# Substitutions in a helical minibinder against MntR

An arginine on a helix of MntR, a bacterial manganese-responsive transcriptional regulator, faces a cluster of acidic side chains on a 79-residue minibinder. It belongs to a helical site rich in arginine and lysine, which the binder meets with two helices of its own. All structures and effects on binding described here are computed predictions, not measurements.

Target sequence: MGALTEGLEDYLEAVLLEEKDRRFVRTKDLAKRLGVTSPSVSAAVKALATAGLVNHESYGHIELTPKGRKRAQLVYSRHRTLYRLFAKTLGLPARISETNACAMEHRLDAGAVRKLMRLLEFLERKAGASDAFAAELEKALGDD

Starting binder sequence: SEREREIEEFFAALMDIVWNRFQFLDDIFDARGREIEAAGGEDEEEELAALEAEADRSDEARTEMLFELEEMYDAALAQ

This is the structural model for those sequences.
């Protein structure tokens, strides 16, 4: 995993997500999504371009490079895995789960998140195959 | 190096194929959710919950495939 600040990973992921709704992603689109100023977006985009993760054309359009796209997809996957841990496996409310996932997603090693995903998949398979196991897991995670 | 660049481009393309297929599914789930809300039937809450569970399973599958591709990418670079 390359060394990228947590703020820059948020911008990279935002470009990926904006592409869903737009053919051409612009600085103002990212500013609106992230709730930040356009100058802040411009500075982040320059840093991402220097890292080879985006192309920034003279017309103000922002495009992921192949390297940037791969990285953004993995950042997204880390977020979704952490959200699933908190919301689904631990049973926390959606708002709290999102807050926790956002706070943690940039601090965890990619390998650790992959192992976490596999652990969650394992627990779901066991719980789906055994009502006794599912009940025991729920009891273990319940209030003290 | 040229080999490292080729490996990166190859896996980026594979990951993008996975991403795009699951984006198509996300669009279907979004459209179905809007249909359920517009209909406003007696079972709206139950139907939305079932749809959300299906979307969650789809996202789990995408994540698993992307992480697997990342492992293969890392292994290819190590050769």
């Amino acid at each position: 995993m390359g060394a990228l600040t947590e703020g820059l990973e948020d911008y990279l992921e935002a470009v990926l997500l904006e592409e869903k709704d737009r053919r051409f992603v612009r600085t103002k689109d990212l500013a609106k999504r992230l709730g930040v100023t356009s100058p802040s977006v411009s500075a982040a985009v320059k840093a991402l371009a220097t890292a080879g993760l985006v192309n920034h054309e003279s017309y103000g359009h922002i495009e992921l490079t192949p390297k940037g796209r791969k990285r953004a997809q993995l950042v997204y996957s880390r977020h979704r895995t952490l959200y699933r841990l908190f919301a689904k496996t631990l049973g926390l409310p959606a708002r709290i789960s999102e807050t926790n996932a956002c706070a943690m997603e940039h601090r965890l090693d990619a390998g650790a998140v992959r192992k976490l995903m596999r652990l969650l998949e394992f627990l779901e398979r066991k719980a789906g195959a055994s009502d006794a196991f599912a009940a025991e897991l729920e009891k273990a995670l319940g209030d003290d | 190096s040229e080999r490292e660049r080729e490996i990166e481009e190859f896996f980026a393309a594979l990951m993008d194929i996975v991403w795009n297929r699951f984006q198509f599914l996300d669009d279907i789930f979004d459209a179905r959710g809007r249909e359920i809300e517009a209909a406003g039937g007696e079972d709206e809450e139950e139907e939305l919950a079932a749809l959300e569970a299906e979307a969650d399973r789809s996202d789990e599958a995408r994540t698993e495939m992307l992480f697997e591709l990342e492992e293969m990418y890392d292994a290819a670079l190590a050769q």

Each design makes one substitution in the binder and is compared with the running best, initially the starting sequence.

## The helix 1 tryptophan and the acidic side chains

W19F, in helix 1, is predicted to bind worse than the start. Binder Trp19 lies against target Leu16, Gln73 and Tyr76, and the smaller ring may cover this patch less fully. The variant cannot be placed reliably on the target, so its contacts are unknown.

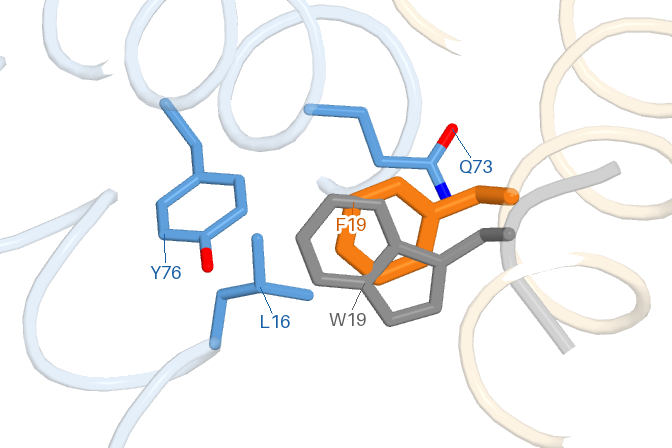
W19F beside target Leu16, Gln73 and Tyr76, with the old side chain in gray, the new one in orange and target residues in blue. These views use one predicted model apiece and draw its polar contacts as dashes; only those that persist from model to model count as bonds in the text.

E71F, in helix 2, scores below the start. Binder Glu71 rests against target Arg114 and forms salt bridges with it and Arg118. Phenylalanine cannot pair with these charges, a plausible reason why no dependable complex emerges.

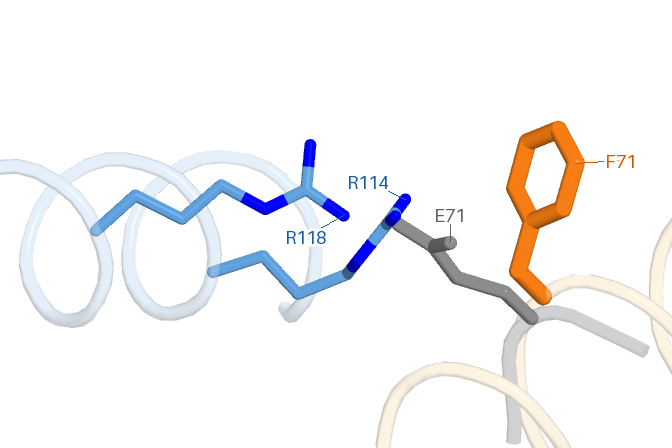
E71F with target Arg114 and Arg118.

With E60L, predicted affinity decreases. Binder Glu60, in helix 2, pairs with target Arg84 but also sits near the like charge of target Glu124. Leucine removes attraction and repulsion together, and the binder's placement becomes uncertain. A nonpolar side chain may be ill suited to such charged surroundings.

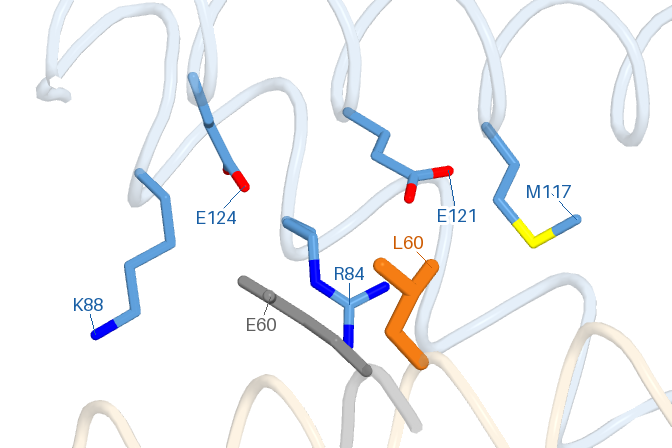
E60L among target Arg84, Lys88, Met117, Glu121 and Glu124.

E8Y is predicted to bind worse. Binder Glu8, early in helix 1, lies along target Lys67 and Lys70, while the tyrosine variant has no trustworthy bound model. Losing a negative charge beside these lysines may matter, although Glu8 forms no salt bridge with them.

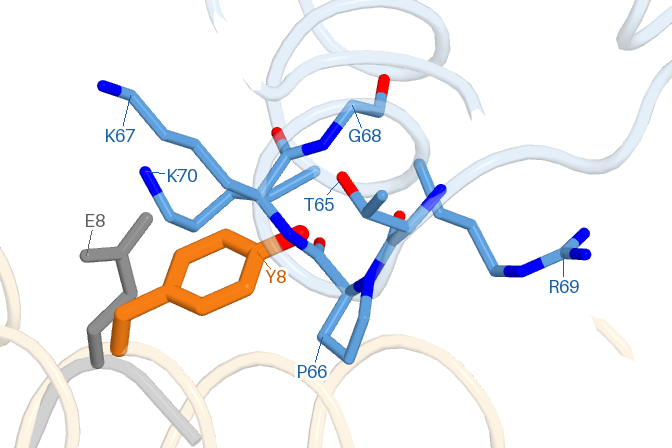
E8Y, overlaid on the earlier design's pose, near target Pro66, Lys67, Arg69 and Lys70.

D59A scores below the start, which remains the running best. Binder Asp59, in helix 2, makes a hydrogen bond to target Tyr76 and a salt bridge to target Arg80. Alanine can supply neither, which probably contributes to the variant's poorly defined binding mode.

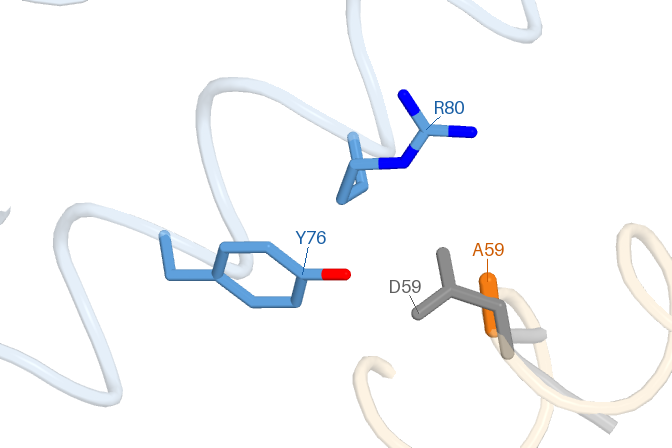
D59A, overlaid on the earlier design's pose, with target Tyr76 and Arg80.

## The end of helix 2

With D74E, predicted affinity increases, and this design becomes the running best. Binder Asp74 forms a salt bridge with target Arg114, whereas the longer glutamate has no consistent partner in this model. Elsewhere, binder Leu66 comes against target Gln73. The contacts do not clearly explain the gain.

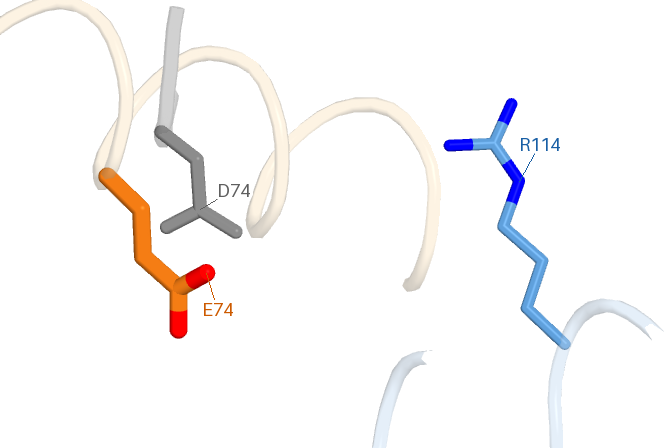
D74E with target Arg114.

Y73E is predicted to bind far better and is carried forward with D74E. Binder Tyr73 only leans on target Lys70, but glutamate forms a salt bridge with it, suggesting that this lysine is better served by an opposite charge than by a ring.

Other contacts shift and may contribute. Binder Glu60 and Glu70 gain salt bridges to target Lys88 and Arg114, respectively. Binder Glu8 trades its contact with target Lys67 for a backbone hydrogen bond with Lys70, and binder Asp16 loses target Arg69.

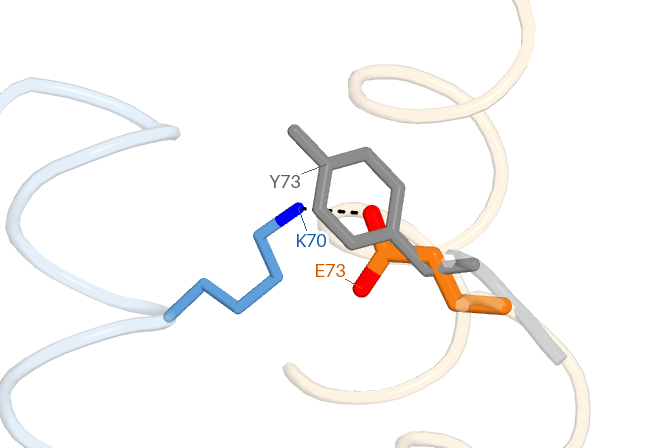
Y73E with target Lys70.

## The nonpolar centre

F67A scores far below the running best. Binder Phe67, in helix 2, occupies a pocket formed by target Ser77, Arg78, Val113, Arg114 and Met117, of which alanine reaches only Arg114. The emptied pocket probably costs more than is recovered by new polar contacts elsewhere, including a salt bridge from binder Asp56 to target Lys88.

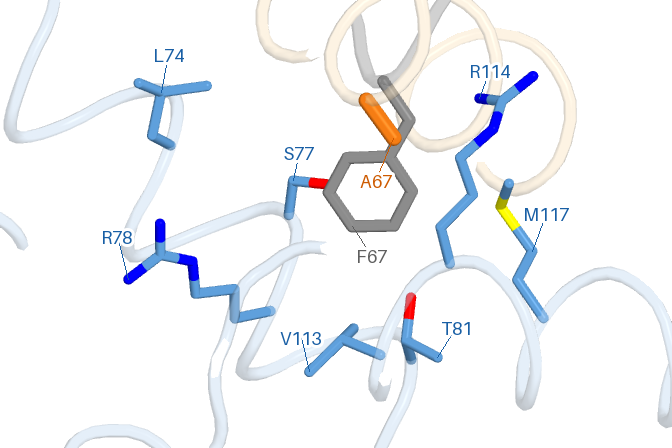
F67A among target Ser77, Arg78, Val113, Arg114 and Met117.

Predicted affinity decreases sharply with L66G. Binder Leu66 only grazes target Gln73, Leu74 and Ser77, yet the glycine variant cannot be positioned reliably. Such light contacts hardly explain the loss. Glycine may destabilize helix 2 or remove packing that supports the neighbouring Phe67.

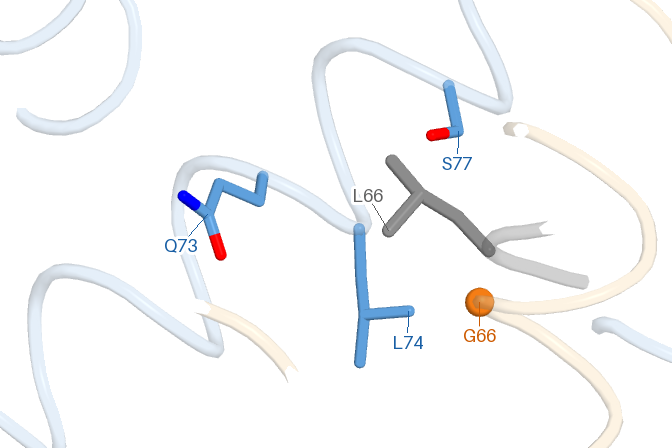
L66G with target Gln73, Leu74 and Ser77.

W19N is predicted to bind far worse. The indole of binder Trp19 spans target Leu16, Gln73 and Tyr76, and with asparagine the bound arrangement is uncertain. A small polar amide presumably cannot replace that broad, largely nonpolar surface.

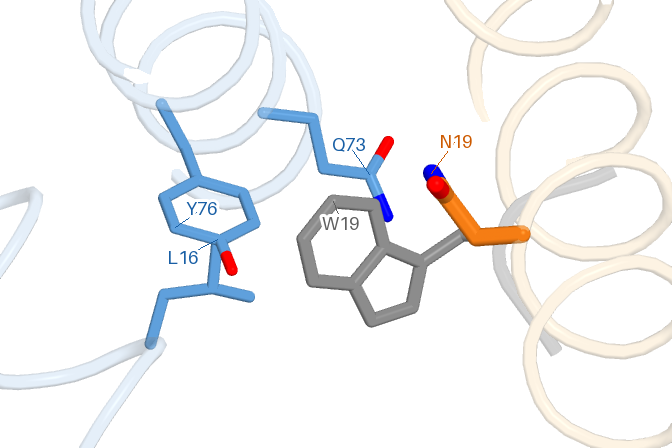
W19N with target Leu16, Gln73 and Tyr76.

## The mixed charges around target Arg84

E60R scores above the running best and is kept, joining Y73E and D74E. Binder Glu60 pairs with target Arg84 and Lys88 while lying close to target Glu124. Arginine gives up those pairs for a salt bridge with Glu124, and still lies against Arg84 despite their like charges.

Turning repulsion from Glu124 into attraction may account for the gain, something the earlier leucine could not do. Elsewhere, binder Glu70 gains a salt bridge to target Arg78, and binder Asp59 loses its hydrogen bond to target Tyr76.

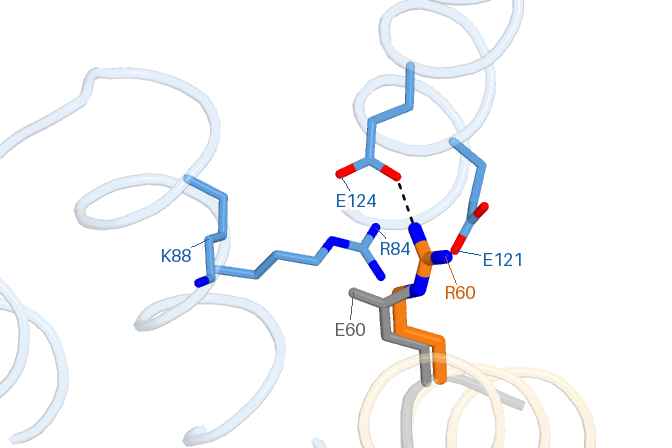
E60R among target Arg84, Lys88, Glu121 and Glu124.

## The pocket beside target Val113

With F67D, predicted affinity decreases greatly. Aspartate forms a salt bridge with target Arg78 and touches target Ala110, but lacks the ring's contacts with Ser77, Val113, Arg114 and Met117. Binder Glu70 also loses its salt bridge to target Arg114. Although arginines border the pocket, charge pairing appears to be a poor replacement for filling it.

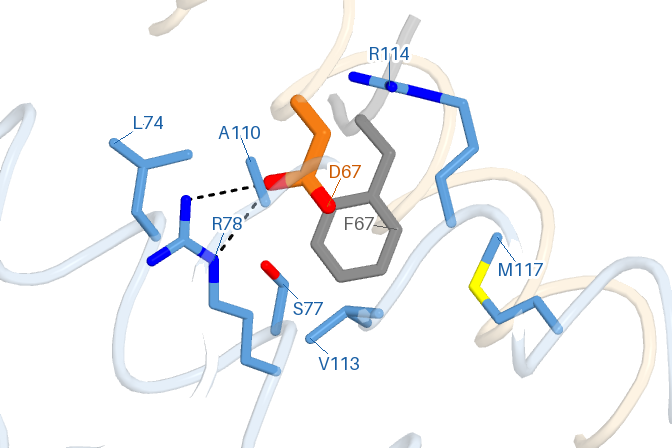
F67D among target Arg78, Ala110, Val113, Arg114 and Met117.

F67Y scores far below the running best. Tyrosine keeps most of the phenylalanine's contacts and forms a hydrogen bond to the backbone of target Leu74, but neither it nor binder Glu70 now engages target Arg78. The added hydroxyl may displace the ring or be costly to bury, though the contacts alone do not account for so large a loss.

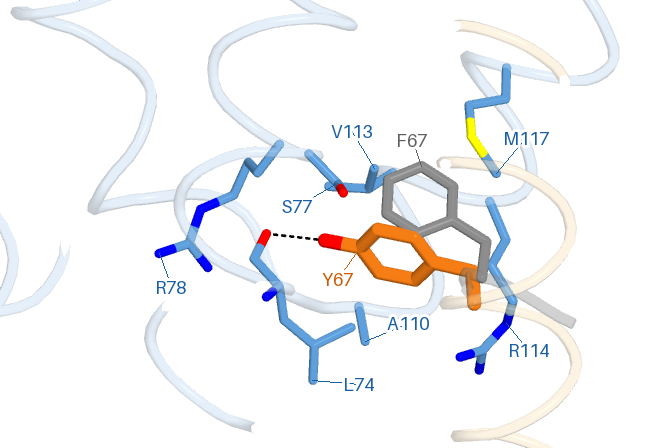
F67Y among target Leu74, Ser77, Arg78, Ala110, Val113, Arg114 and Met117.

## The polar rim

D30N leaves predicted affinity essentially unchanged and is not kept. Binder Asp30, in helix 1, forms a salt bridge with target Lys20, while the neutral asparagine finds no lasting partner. This pair seems to contribute little, as is common for salt bridges exposed to water.

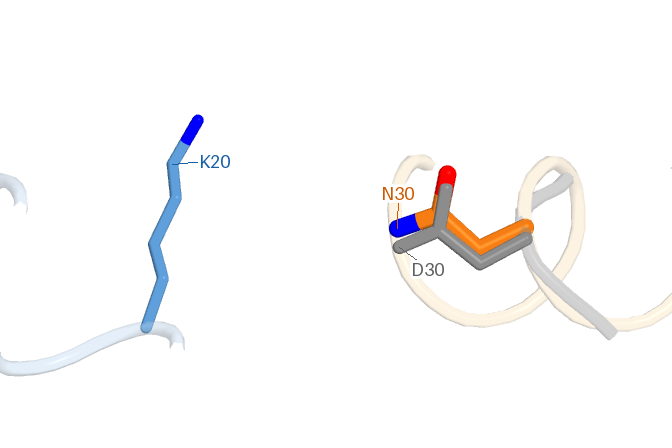
D30N with target Lys20.

E64R scores about level with the running best, so binder Glu64 stays. The glutamate, in helix 2, rests on target Met117, whereas arginine pairs with target Glu121. The new salt bridge may be offset by losing both the methionine contact and the pairing of binder Glu70 with target Arg78.

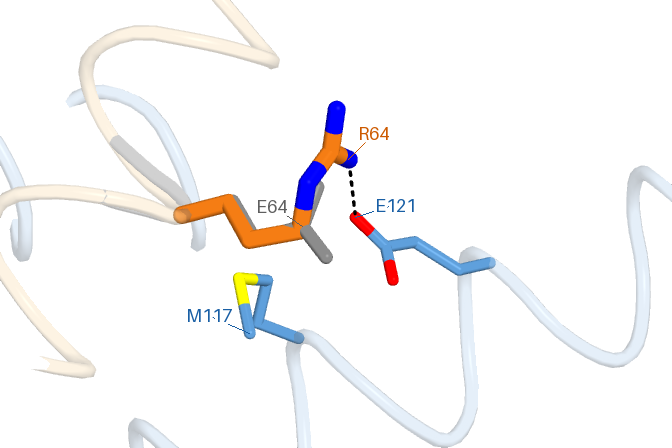
E64R with target Met117 and Glu121.

D16N is predicted to bind about as well as the running best and is not carried forward. Aspartate and asparagine at this helix 1 position each form a hydrogen bond to target Gln73, so the charge appears dispensable in this background.

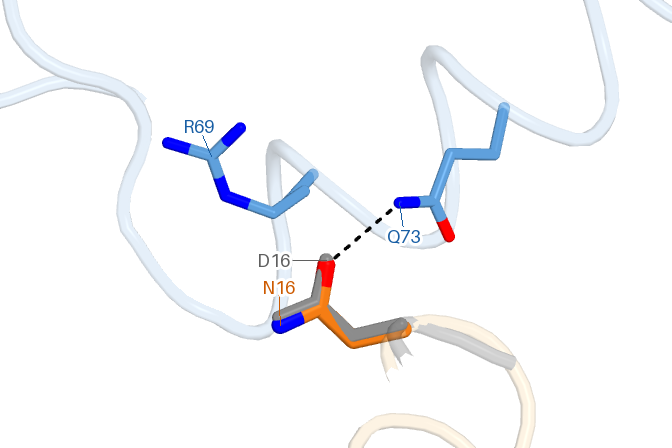
D16N with target Arg69 and Gln73.

## The surface around target Gln73 and Tyr76

W19F, now made in the running best containing E60R, Y73E and D74E, is predicted to bind far worse. Phenylalanine touches target Leu16, Gln73 and Tyr76 just as tryptophan does, so a change of partners does not explain the result. Together with the earlier substitutions here, it suggests that the size and shape of the indole matter.

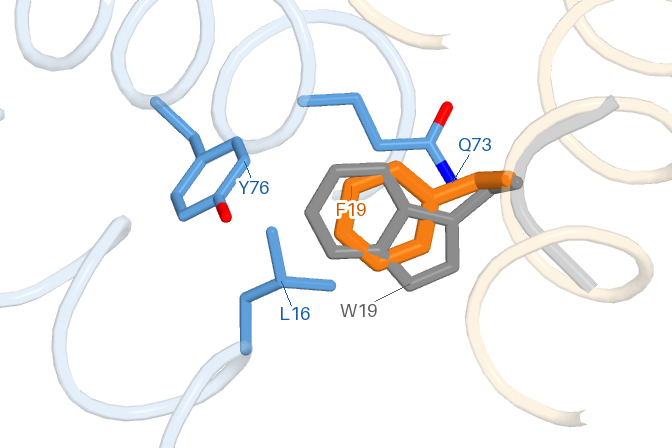
W19F against target Leu16, Gln73 and Tyr76.

With R62Y, predicted affinity decreases steeply. Binder Arg62, in helix 2, only brushes target Tyr76, and tyrosine makes fuller contact with it. Binder Asp16 and Asp26 also gain salt bridges to target Arg69 and Lys20, respectively. These added contacts leave the loss unexplained, although the arginine might have a structural role within the acidic binder.

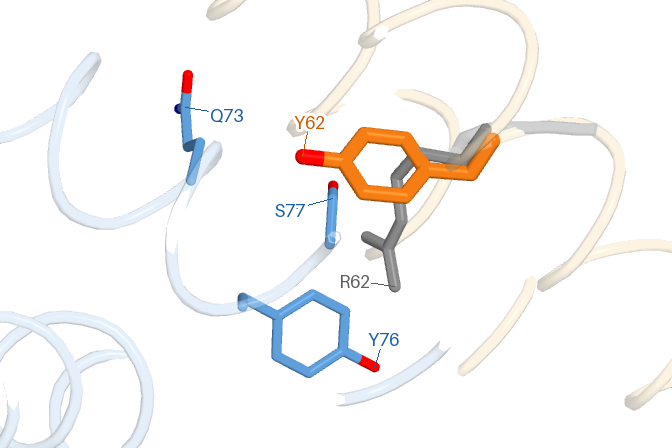
R62Y with target Gln73, Tyr76 and Ser77.

L66T scores below the running best. Threonine settles against target Leu74 and Ser77, which leucine only skims, while binder Asp16 loses its hydrogen bond to target Gln73. Threonine and glycine are both smaller and poorer helix formers than leucine, consistent with this position supporting the binder's own structure.

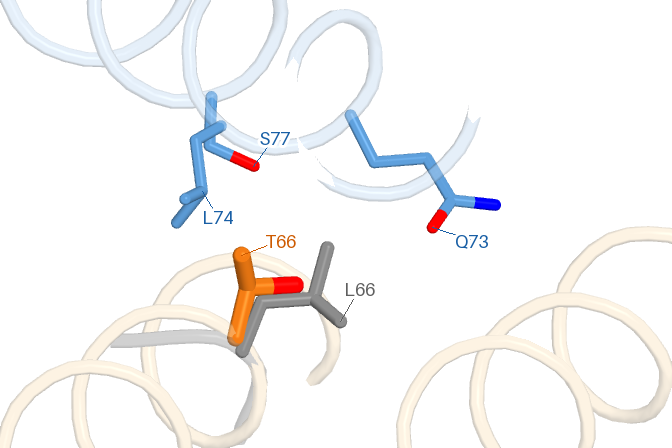
L66T with target Gln73, Leu74 and Ser77.

## The whole interface

The best design overall combines E60R, Y73E and D74E. It is predicted to bind far better than the start, and its interface is modelled with confidence. In this complex, binder Glu74 does form a salt bridge with target Arg114.

Final binder sequence: SEREREIEEFFAALMDIVWNRFQFLDDIFDARGREIEAAGGEDEEEELAALEAEADRSDRARTEMLFELEEMEEAALAQ

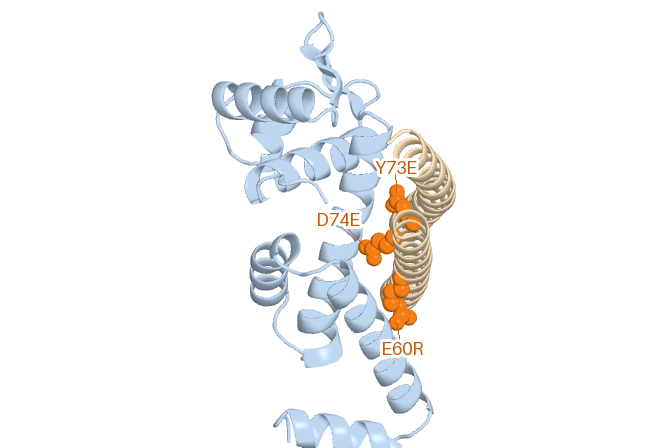
The final complex, with the target in pale blue, the binder in pale orange and the side chains introduced by E60R, Y73E and D74E as orange spheres.

The predictions favor a binder with two aromatic anchors: tryptophan at position 19, across target Leu16, Gln73 and Tyr76, and phenylalanine at position 67, in the pocket by target Val113 and Met117. Even close aromatic relatives lower predicted affinity, and the small or polar replacements tried lower it greatly.

Around these anchors, the predictions favor charges matched to the local target surface. Acidic side chains suit binder positions 59, 71 and 73, facing target Arg80, Arg118 and Lys70, respectively. Glutamate is preferred to aspartate at binder position 74 and to tyrosine at position 8. Although the site is mostly basic, binder position 60 favors arginine, which reaches target Glu124. Binder positions 16, 30 and 64 tolerate the polar alternatives tried.

Finally, the predictions favor keeping binder Arg62 and Leu66, however little they touch the target. The changes to avoid are altering either anchor, replacing charged interface residues with nonpolar or aromatic ones, and placing a poor helix former at binder position 66.